Redesigning a minibinder against a Sphingobacterium peptidase C39 domain-containing protein

We started from a 70-residue helical minibinder that lay with its second and fourth helices against the target, a peptidase C39 domain-containing protein from an unclassified Sphingobacterium. The target sequence may represent just one domain of that protein.

Target: MKFFKKIRRGNRLDLEGSCKFILDFYDITYRKIDLSALIATYQDWQSVQTIRDILFGYGIDSTRVAGANKYAEVDLPFIGVFRRGDLCFTGFTVVIAIDWANVTLFDPFVKKQQIITLNDFNSLDISDLLLLNRGVHTGR

Starting binder: LEAILRLLKSAGEGSAATLRKAPAYILRNIPALSDEDLDEFIEAARKYIGKYEERAERLIRFLEKLRASR

Modelled complex:
């Protein structure tokens, strides 16, 4: 795979990167030390429930749905839960735009927004989507 | 939501799952929580040290940082 340019074991910083990107996208005020402390309360940083709990703390509700090919009916942004079976890794990409040819997403390995082709996006092993909804409260 | 926080306060009757969920629930409700509420949660978390030491210590550290940032 030529997107997500690094081939390495994922780590907790990949989760933190995806969380920061989402909070920045929603313009939610947070302090890095508070986010790091919240993430540090979890032992299972690759669990879907972990990222859902973190975002819940910052006022972002989520709904987990299965299936990789229902993107046209999904509000943006959403989280794609992808797996790297060759690395025994579960990651969280944040998709912020999709059109007929391209997907704009956050790459947690490079920690940068990228534009990739829809074909390349469909080649990701995305098992689930997290549909996001801004809740009533914001955390710190 | 509030059930998790009440269970945490119930003198150590909570489970490891209670300690796992508490940080996010506390953070989401922070506008409604006083400094006294945070102190009570710290004391409640201390009652779990004998049973879930690592998780309780992580929760206590989180709460202390959260309180200090107010």
């Amino acid at each position: 795979m030529k997107f997500f340019k690094k081939i390495r074991r994922g780590n907790r910083l990949d989760l933190e990167g995806s969380c920061k990107f989402i909070l920045d996208f929603y313009d939610i005020t947070y302090r890095k030390i508070d986010l790091s402390a919240l993430i540090a309360t979890y032992q299972d940083w690759q669990s879907v429930q972990t990222i859902r709990d973190i975002l819940f703390g910052y006022g972002i509700d989520s709904t987990r749905v299965a299936g990789a090919n229902k993107y046209a009916e999904v509000d943006l942004p959403f989280i794609g839960v992808f797996r790297r079976g060759d690395l025994c890794f579960t990651g969280f990409t944040v998709v912020i735009a999709i059109d007929w040819a391209n997907v704009t997403l956050f790459d947690p390995f490079v920690k940068k927004q990228q534009i990739i082709t829809l074909n390349d996006f469909n080649s990701l092993d995305i098992s689930d989507l997290l549909l996001l909804n801004r809740g009533v409260h914001t955390g710190r | 939501l509030e059930a998790i926080l009440r269970l945490l306060k119930s003198a150590g009757e909570g489970s490891a799952a209670t300690l796992r969920k508490a940080p996010a629930y506390i953070l989401r409700n922070i506008p409604a929580l006083s400094d006294e509420d945070l102190d009570e949660f710290i004391e409640a978390a201390r009652k779990y040290i004998g049973k879930y030491e690592e998780r309780a210590e992580r929760l206590i550290r989180f709460l202390e940082k959260l309180r200090a940032s107010r």

On the binder's second helix, R20 formed a salt bridge with target D53, and A24 rested against the same aspartate. Binder P23 met target T41, Y25 met target F56, and L27 lay across target G57 and Y58. Binder R28 reached along target F56, G57 and G59, making hydrogen bonds to the backbone and a salt bridge with target D61.

On the fourth helix, binder F62 sat against target A37, L38 and T41, R58 also leaned on that threonine, and E54 hydrogen-bonded to target Q43. Near the ends of the binder, L1 touched target F56 and S69 hydrogen-bonded to target R31.

All the structures and binding effects here were computed, and none was measured. In each round, a script mutated the best design so far, and the variant was compared with that design.

Round 1. As a result of I30R, on the binder's second helix, predicted affinity increased greatly. Neither the isoleucine nor the arginine made steady contact with the target. Elsewhere, binder K21 gained a salt bridge with target D53, while binder E54 lost its hydrogen bond to target Q43. A charged residue may suit this position better than a hydrophobic one, but the contacts did not clearly explain so large a gain. I30R was carried forward.

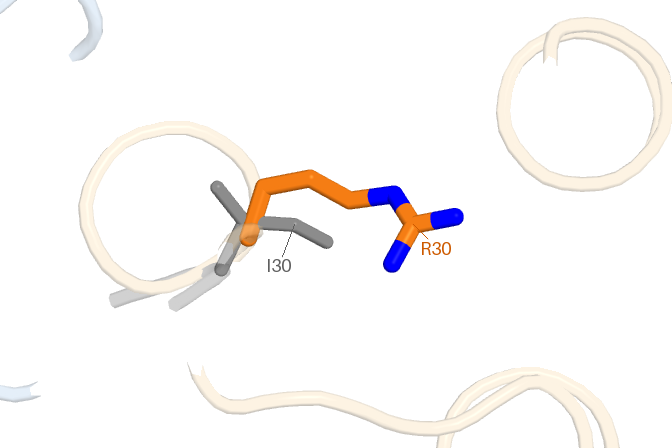
Binder I30R, with no target residue near enough to draw; close-ups show the old side chain in gray, the new one in orange and target residues in blue. Throughout, dashed lines are the polar contacts of just the one model drawn; the description keeps to bonds found in a majority of the models.

Round 2. Once K21L and A24G were adopted on the second helix, the binder was predicted to hold the target far more loosely. Binder K21 and A24 had both met target D53, and the variant could not be placed reliably. Leucine cannot form a salt bridge, while glycine removes a methyl group and tends to destabilize helices. Either could have been responsible, and we kept neither.

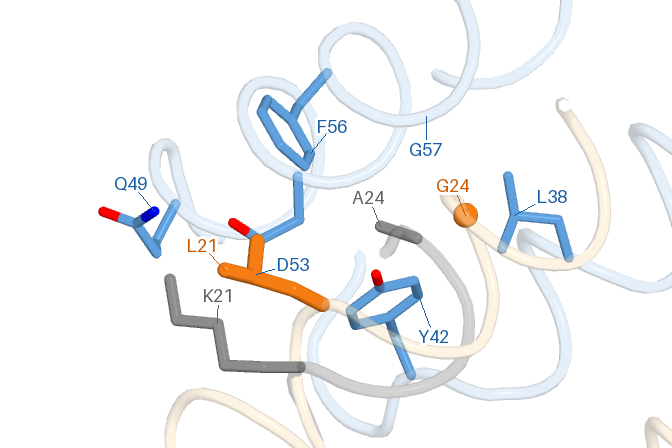
Binder K21L and A24G, with target L38, Y42, Q49, D53, F56 and G57.

Round 3. It seemed that S69N, in the binder's tail, left predicted affinity much lower. The serine had hydrogen-bonded to target R31 through a backbone contact, and with asparagine the model found no trustworthy arrangement for the complex. That was a large response to a modest polar substitution, and the contacts offered no explanation. The serine stayed.

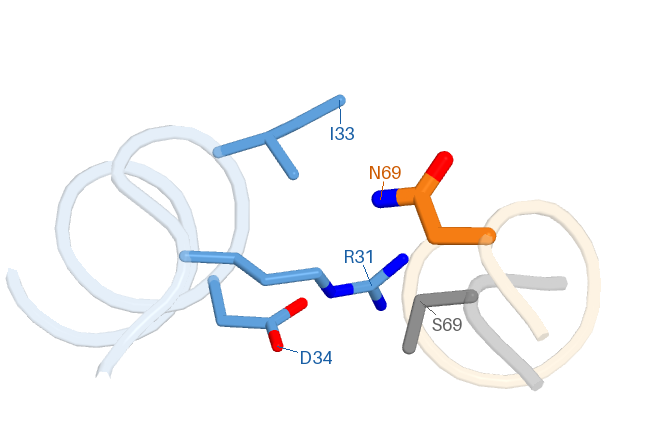
Binder S69N, with target R31, I33 and D34.

Round 4. Carrying K21R and L27F on the second helix, the modelled complex appeared about as stable as that of the best design so far. The phenylalanine kept the leucine's contacts with target G57 and Y58 and extended to target D34 and L38. The arginine, despite its positive charge, did not keep the lysine's salt bridge with target D53. Binder R20 gained a salt bridge with target D44 and binder E54 regained target Q43, but binder R28 lost its backbone hydrogen bond with target G57. Gains and losses may have cancelled, and the pair was left behind.

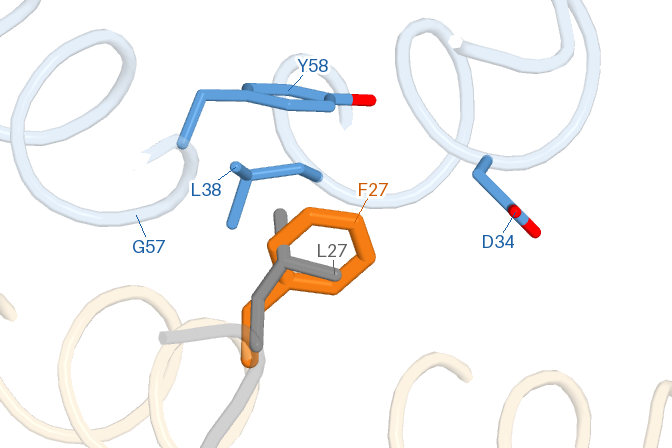
Binder L27F, with target D34, L38, G57 and Y58.

Round 5. With N29V, again on the second helix, predicted affinity fell sharply. The asparagine had no stable contact with the target, yet replacing it left the binder's placement uncertain. Valine branches close to the backbone and is a poor helix former, so it may have disturbed the segment holding binder R28. That was only an inference, since no lost contact at position 29 could explain the result. We kept the asparagine.

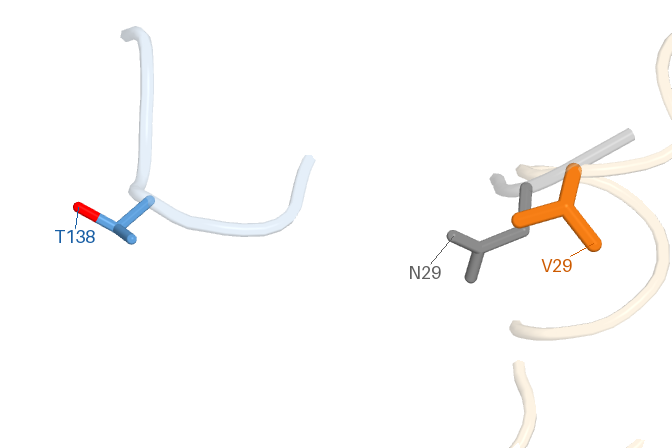
Binder N29V, with target T138.

Round 6. Once R20F and N29Y were introduced on the second helix, the binder was expected to bind much more weakly. Binder R20 had rested against target Y42 and paired with target D53, N29 had held no lasting contact, and the variant had no dependable docking position. A phenyl ring may be awkward beside an aspartate. However, this was also another replacement of N29 that accompanied a steep drop, so the blame could not be assigned. Both mutations were dropped.

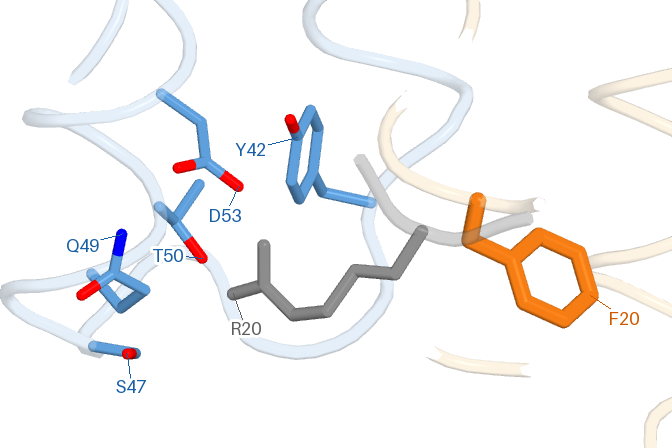
Binder R20F, with target Y42, S47, Q49, T50 and D53.

Round 7. R20Y on the second helix and R55Y on the fourth seemed to leave predicted affinity far lower. Binder R20 had engaged target Y42 and D53, whereas R55 had only grazed target Q43. Again no reliable complex emerged. Together with the previous round, this suggested that a rigid aromatic ring at position 20 might fit poorly among the target's polar side chains, although neither round tested that alone. Both arginines remained.

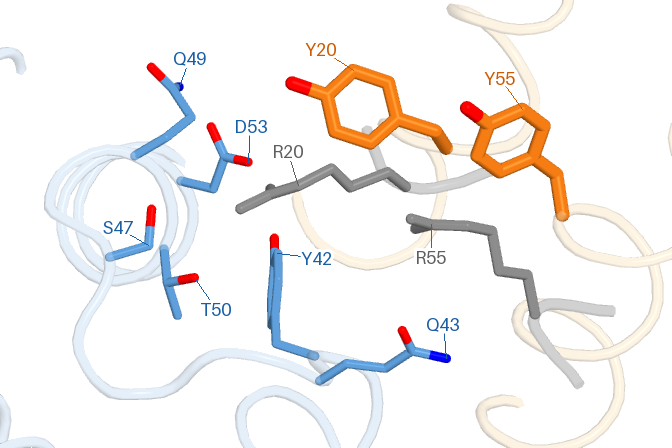
Binder R20Y and R55Y, with target Y42, Q43, S47, Q49, T50 and D53.

Round 8. Carrying A17E on the second helix, the complex appeared about as stable in the prediction as with the best design so far. Neither alanine nor glutamate engaged the target steadily. Binder R20 lost its contact with target Y42, and binder S69 its backbone hydrogen bond to target R31, at no evident net cost. The position seemed to tolerate a charge, but this variant was not adopted.

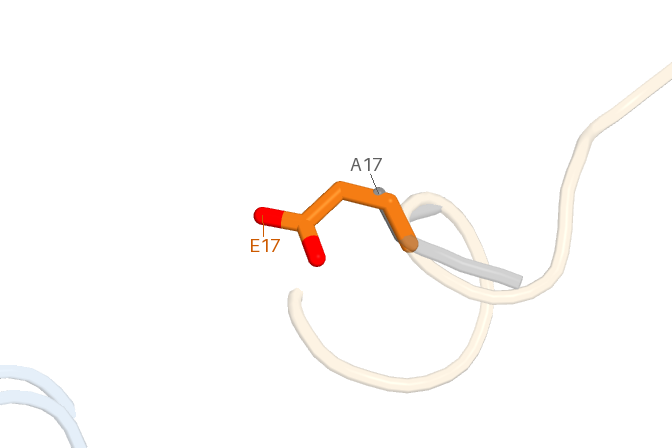
Binder A17E, with no target residue within drawing range.

Round 9. As a result of A17E together with K65H, on the fourth helix, predicted affinity increased. The glutamate again stayed clear of the target, and binder R20 again let go of target Y42. At position 65, lysine had touched only target A37. Histidine kept that contact, added target I33 and hydrogen-bonded to target D34. Since A17E alone had been neutral, the gain probably came from the histidine, whose ring offers both a flat face for nonpolar neighbors and a hydrogen-bond donor for an aspartate. Both mutations were carried forward.

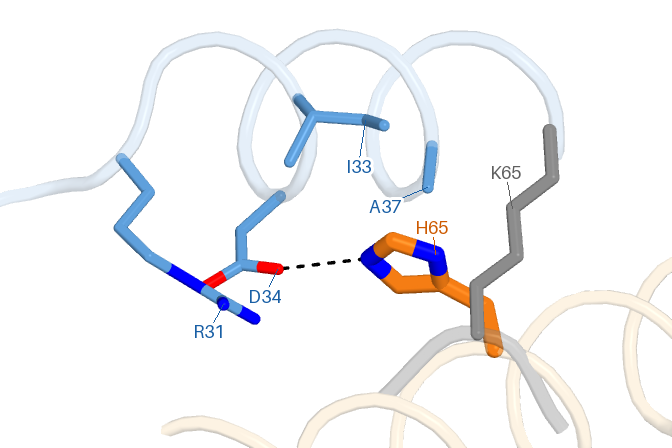
Binder K65H, with target R31, I33, D34 and A37.

Round 10. Once P23A on the second helix and F62Y on the fourth were in place, the binder was predicted to bind far more loosely. The proline had met target T41, and the phenylalanine had covered target A37, L38 and T41. The variant's position on the target could not be settled. Tyrosine may have pushed a hydroxyl into a largely nonpolar patch, or the loss of proline may have altered the local backbone. Neither was kept.

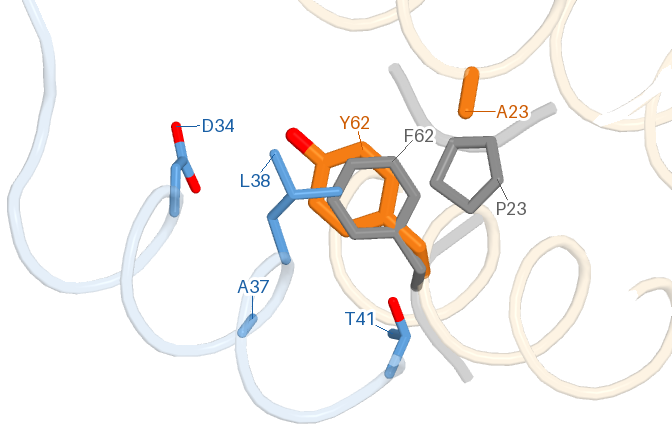
Binder P23A and F62Y, with target D34, A37, L38 and T41.

Round 11. It seemed that R28K on the second helix and E54L on the fourth left predicted affinity lower. Lysine still lay against target F56 and G57, but it lost the arginine's backbone hydrogen bonds, the contact with target G59 and the salt bridge with target D61. Positive charge alone evidently did not reproduce the reach and hydrogen bonding of arginine. Leucine, meanwhile, only brushed target Q43, to which the glutamate had been hydrogen-bonded. Binder R58 moved against target Q43 and lost a hydrogen bond to the backbone of target A40. Both mutations gave up polar contacts, and both were discarded.

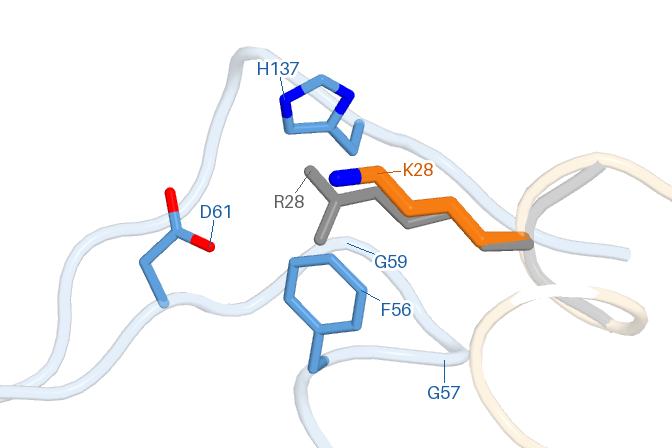
Binder R28K, with target F56, G57, G59, D61 and H137.

Round 12. Carrying L27V and R28D on the second helix, the modelled complex appeared far less stable than that of the best design so far. No convincing placement was found. Valine shortened the side chain that had covered target G57 and Y58, and aspartate put a negative charge where arginine had paired with target D61. Repulsion was a plausible cause, though it could not be separated from the loss of packing. We kept L27 and R28.

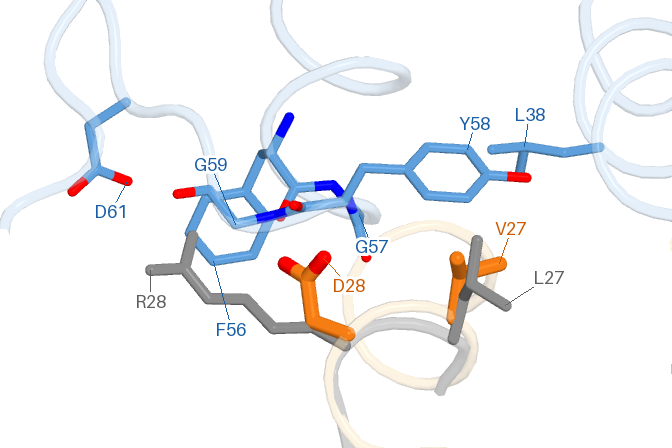
Binder L27V and R28D, laid onto the earlier design's pose, with target L38, F56, G57, Y58, G59 and D61.

Round 13. With R20Q on the second helix and S69N in the tail, predicted affinity increased. Glutamine gave up the arginine's salt bridge and only skimmed target Y42 and D53, though binder K21 still paired with that aspartate. Asparagine hydrogen-bonded to target R31 through a backbone contact and added packing against target I33.

Recall that S69N alone had done very badly in round 3. It now had Q20, E17 and H65 for company, and H65 also touched target I33, so its effect may have depended on that context. The result also showed that position 20 could do without a salt bridge. Both mutations were carried forward, with the credit undivided.

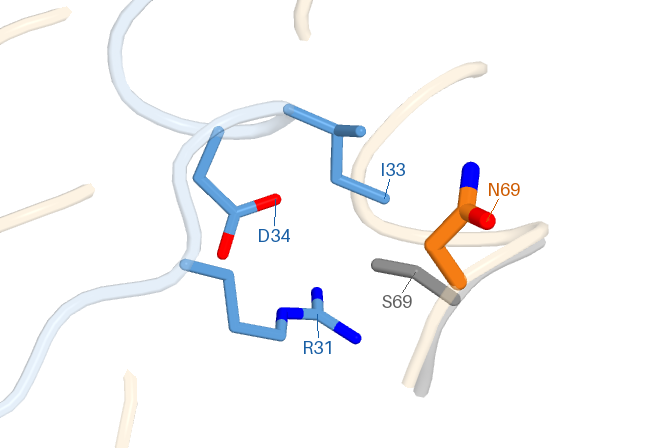
Binder S69N, with target R31, I33 and D34.

Round 14. Once L66F was made on the fourth helix, the binder was predicted to hold the target much less tightly. Leucine had made glancing contact with target D34, and the larger phenylalanine made no steady contact at all. Binder Q20 gained a hydrogen bond to the backbone of target T41 and a contact with target Y42, so the interface changes did not explain the drop. The ring may have crowded the binder's own helices. The leucine stayed.

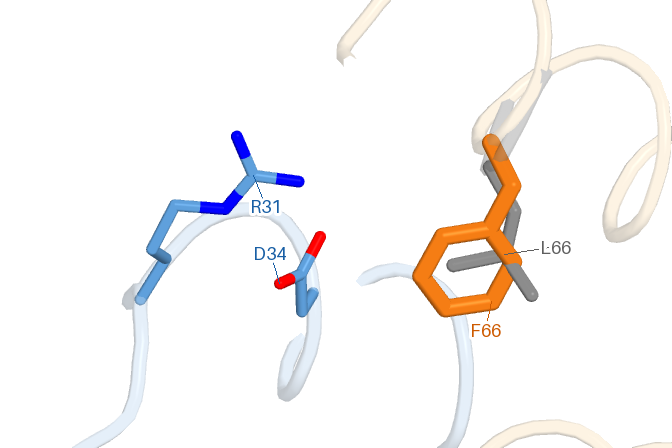
Binder L66F, with target R31 and D34.

Round 15. P23S, on the second helix, appeared to leave predicted affinity far lower. Serine lost the proline's contact with target T41, and the whole binder shifted. Binder K21 parted from target D53, and binder Y25 and R28 came off target F56. Binder Q20 and A24 found target F56 and G57, respectively, but binder R30 ended up near the like-charged target R31. This single mutation suggested that proline helped to seat the helix, which would also fit round 10. We kept the proline.

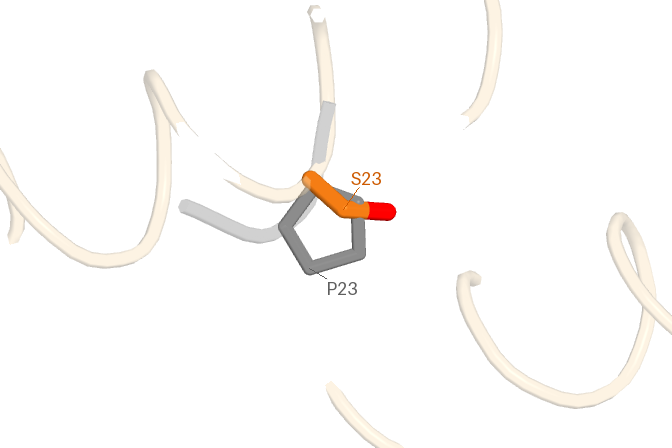
Binder P23S, with the old binder laid onto the new pose and no target residue near enough to draw.

Round 16. Carrying L27S and R28Q on the second helix, the predicted complex appeared less stable than that of the best design so far. The binder slid again. Serine left target G57 and Y58 to hydrogen-bond with target D34, and glutamine traded the arginine's network for a hydrogen bond to the backbone of target T29. Binder E17 reached target F56, and binder Q20 hydrogen-bonded to target Y42 and the backbone of D53, but binder K21, P23 and Y25 all lost their partners. The new contacts apparently could not replace the old seating, and the pair was dropped.

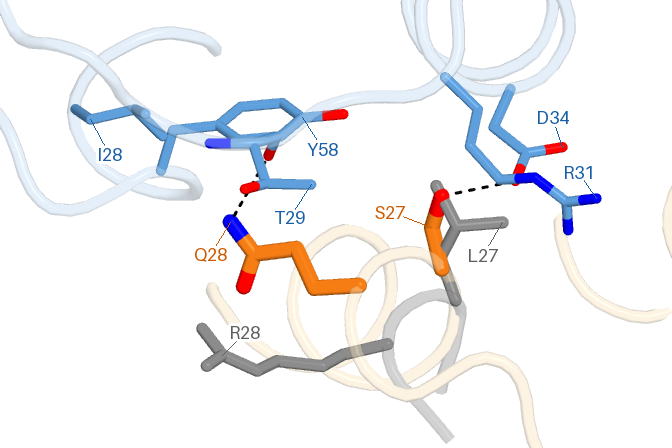
Binder L27S and R28Q, with the old binder laid onto the new pose, beside target I28, T29, R31, D34 and Y58.

Round 17. As a result of F62L on the fourth helix and R70K at the binder's end, predicted affinity decreased. Leucine touched target A37, L38 and T41 just as phenylalanine had, and binder L27 now reached target L38 too. Lysine, like arginine, only grazed target R31. The smaller leucine may have filled the patch less completely, though the terminal mutation could not be ruled out. Neither went forward.

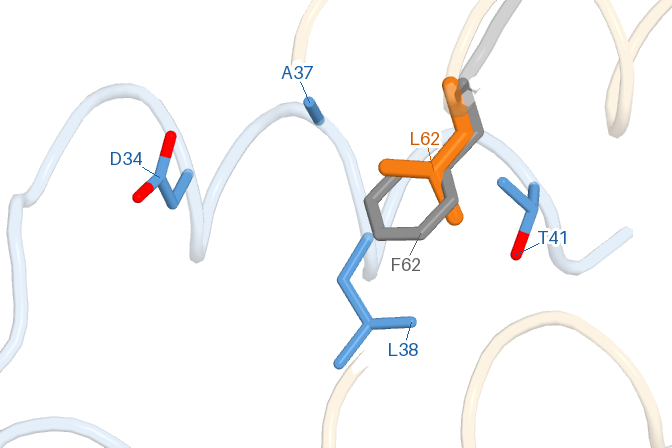
Binder F62L, with target D34, A37, L38 and T41.

Round 18. Once Y25F and A32Q were adopted on the second helix, the binder was predicted to bind more loosely. Phenylalanine kept the tyrosine's contact with target F56, while glutamine lost the alanine's faint contact with target G139 and R140. Binder Q20 gained a hydrogen bond to the backbone of target T41. These small changes did not account for the decline, and both mutations were set aside.

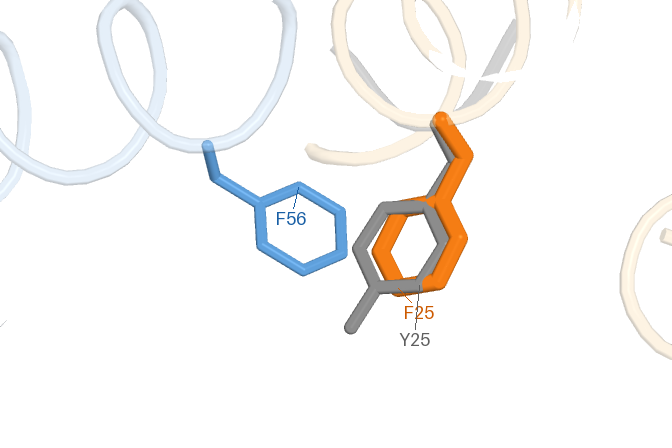
Binder Y25F, with target F56.

The best design overall was the one from round 13, carrying A17E, R20Q, I30R, K65H and S69N. It was predicted to bind far better than the starting design, and its interface was modelled with confidence.

Final binder: LEAILRLLKSAGEGSAETLQKAPAYILRNRPALSDEDLDEFIEAARKYIGKYEERAERLIRFLEHLRANR

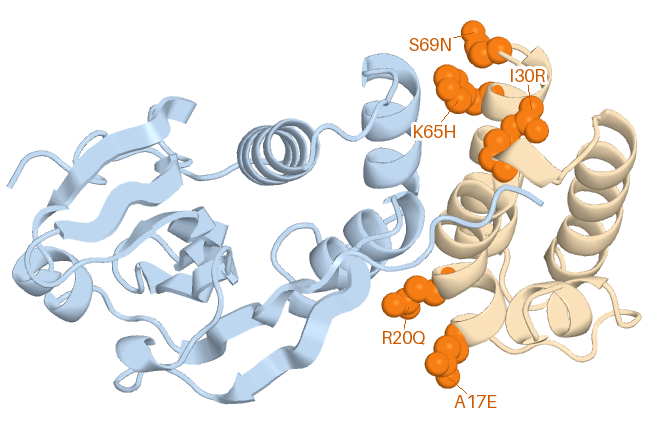
The whole final complex, with the target in pale blue, the binder in pale orange and the side chains that differ from the start as orange spheres.

So what did this target want? On the second helix, the predictions favored arginine at binder position 28, where it could hydrogen-bond to the target backbone and pair with target D61. They favored a sizeable hydrophobic residue at 27 over target G57 and Y58, and proline at 23 against target T41. The preferred design also kept lysine at 21 and alanine at 24 by target D53, and tyrosine at 25 against target F56.

On the fourth helix, the predictions favored phenylalanine at binder position 62 over target A37, L38 and T41, and histidine at 65 between target I33, D34 and A37. Binder E54 and R58 supplied hydrogen bonds around target A40 to Q43. Glutamine at binder position 20 and asparagine at 69 were favored as a pair in this background, and arginine at 30 was strongly favored despite making no steady contact.

The predictions argued most directly against serine at binder position 23, valine at 29 and phenylalanine at 66. From paired mutations, they also cautioned against aromatic rings at 20, small residues at 27, and any of the tested replacements for R28 or F62. Positions with little or no target contact could still matter greatly, so they deserved as much care as the interface itself.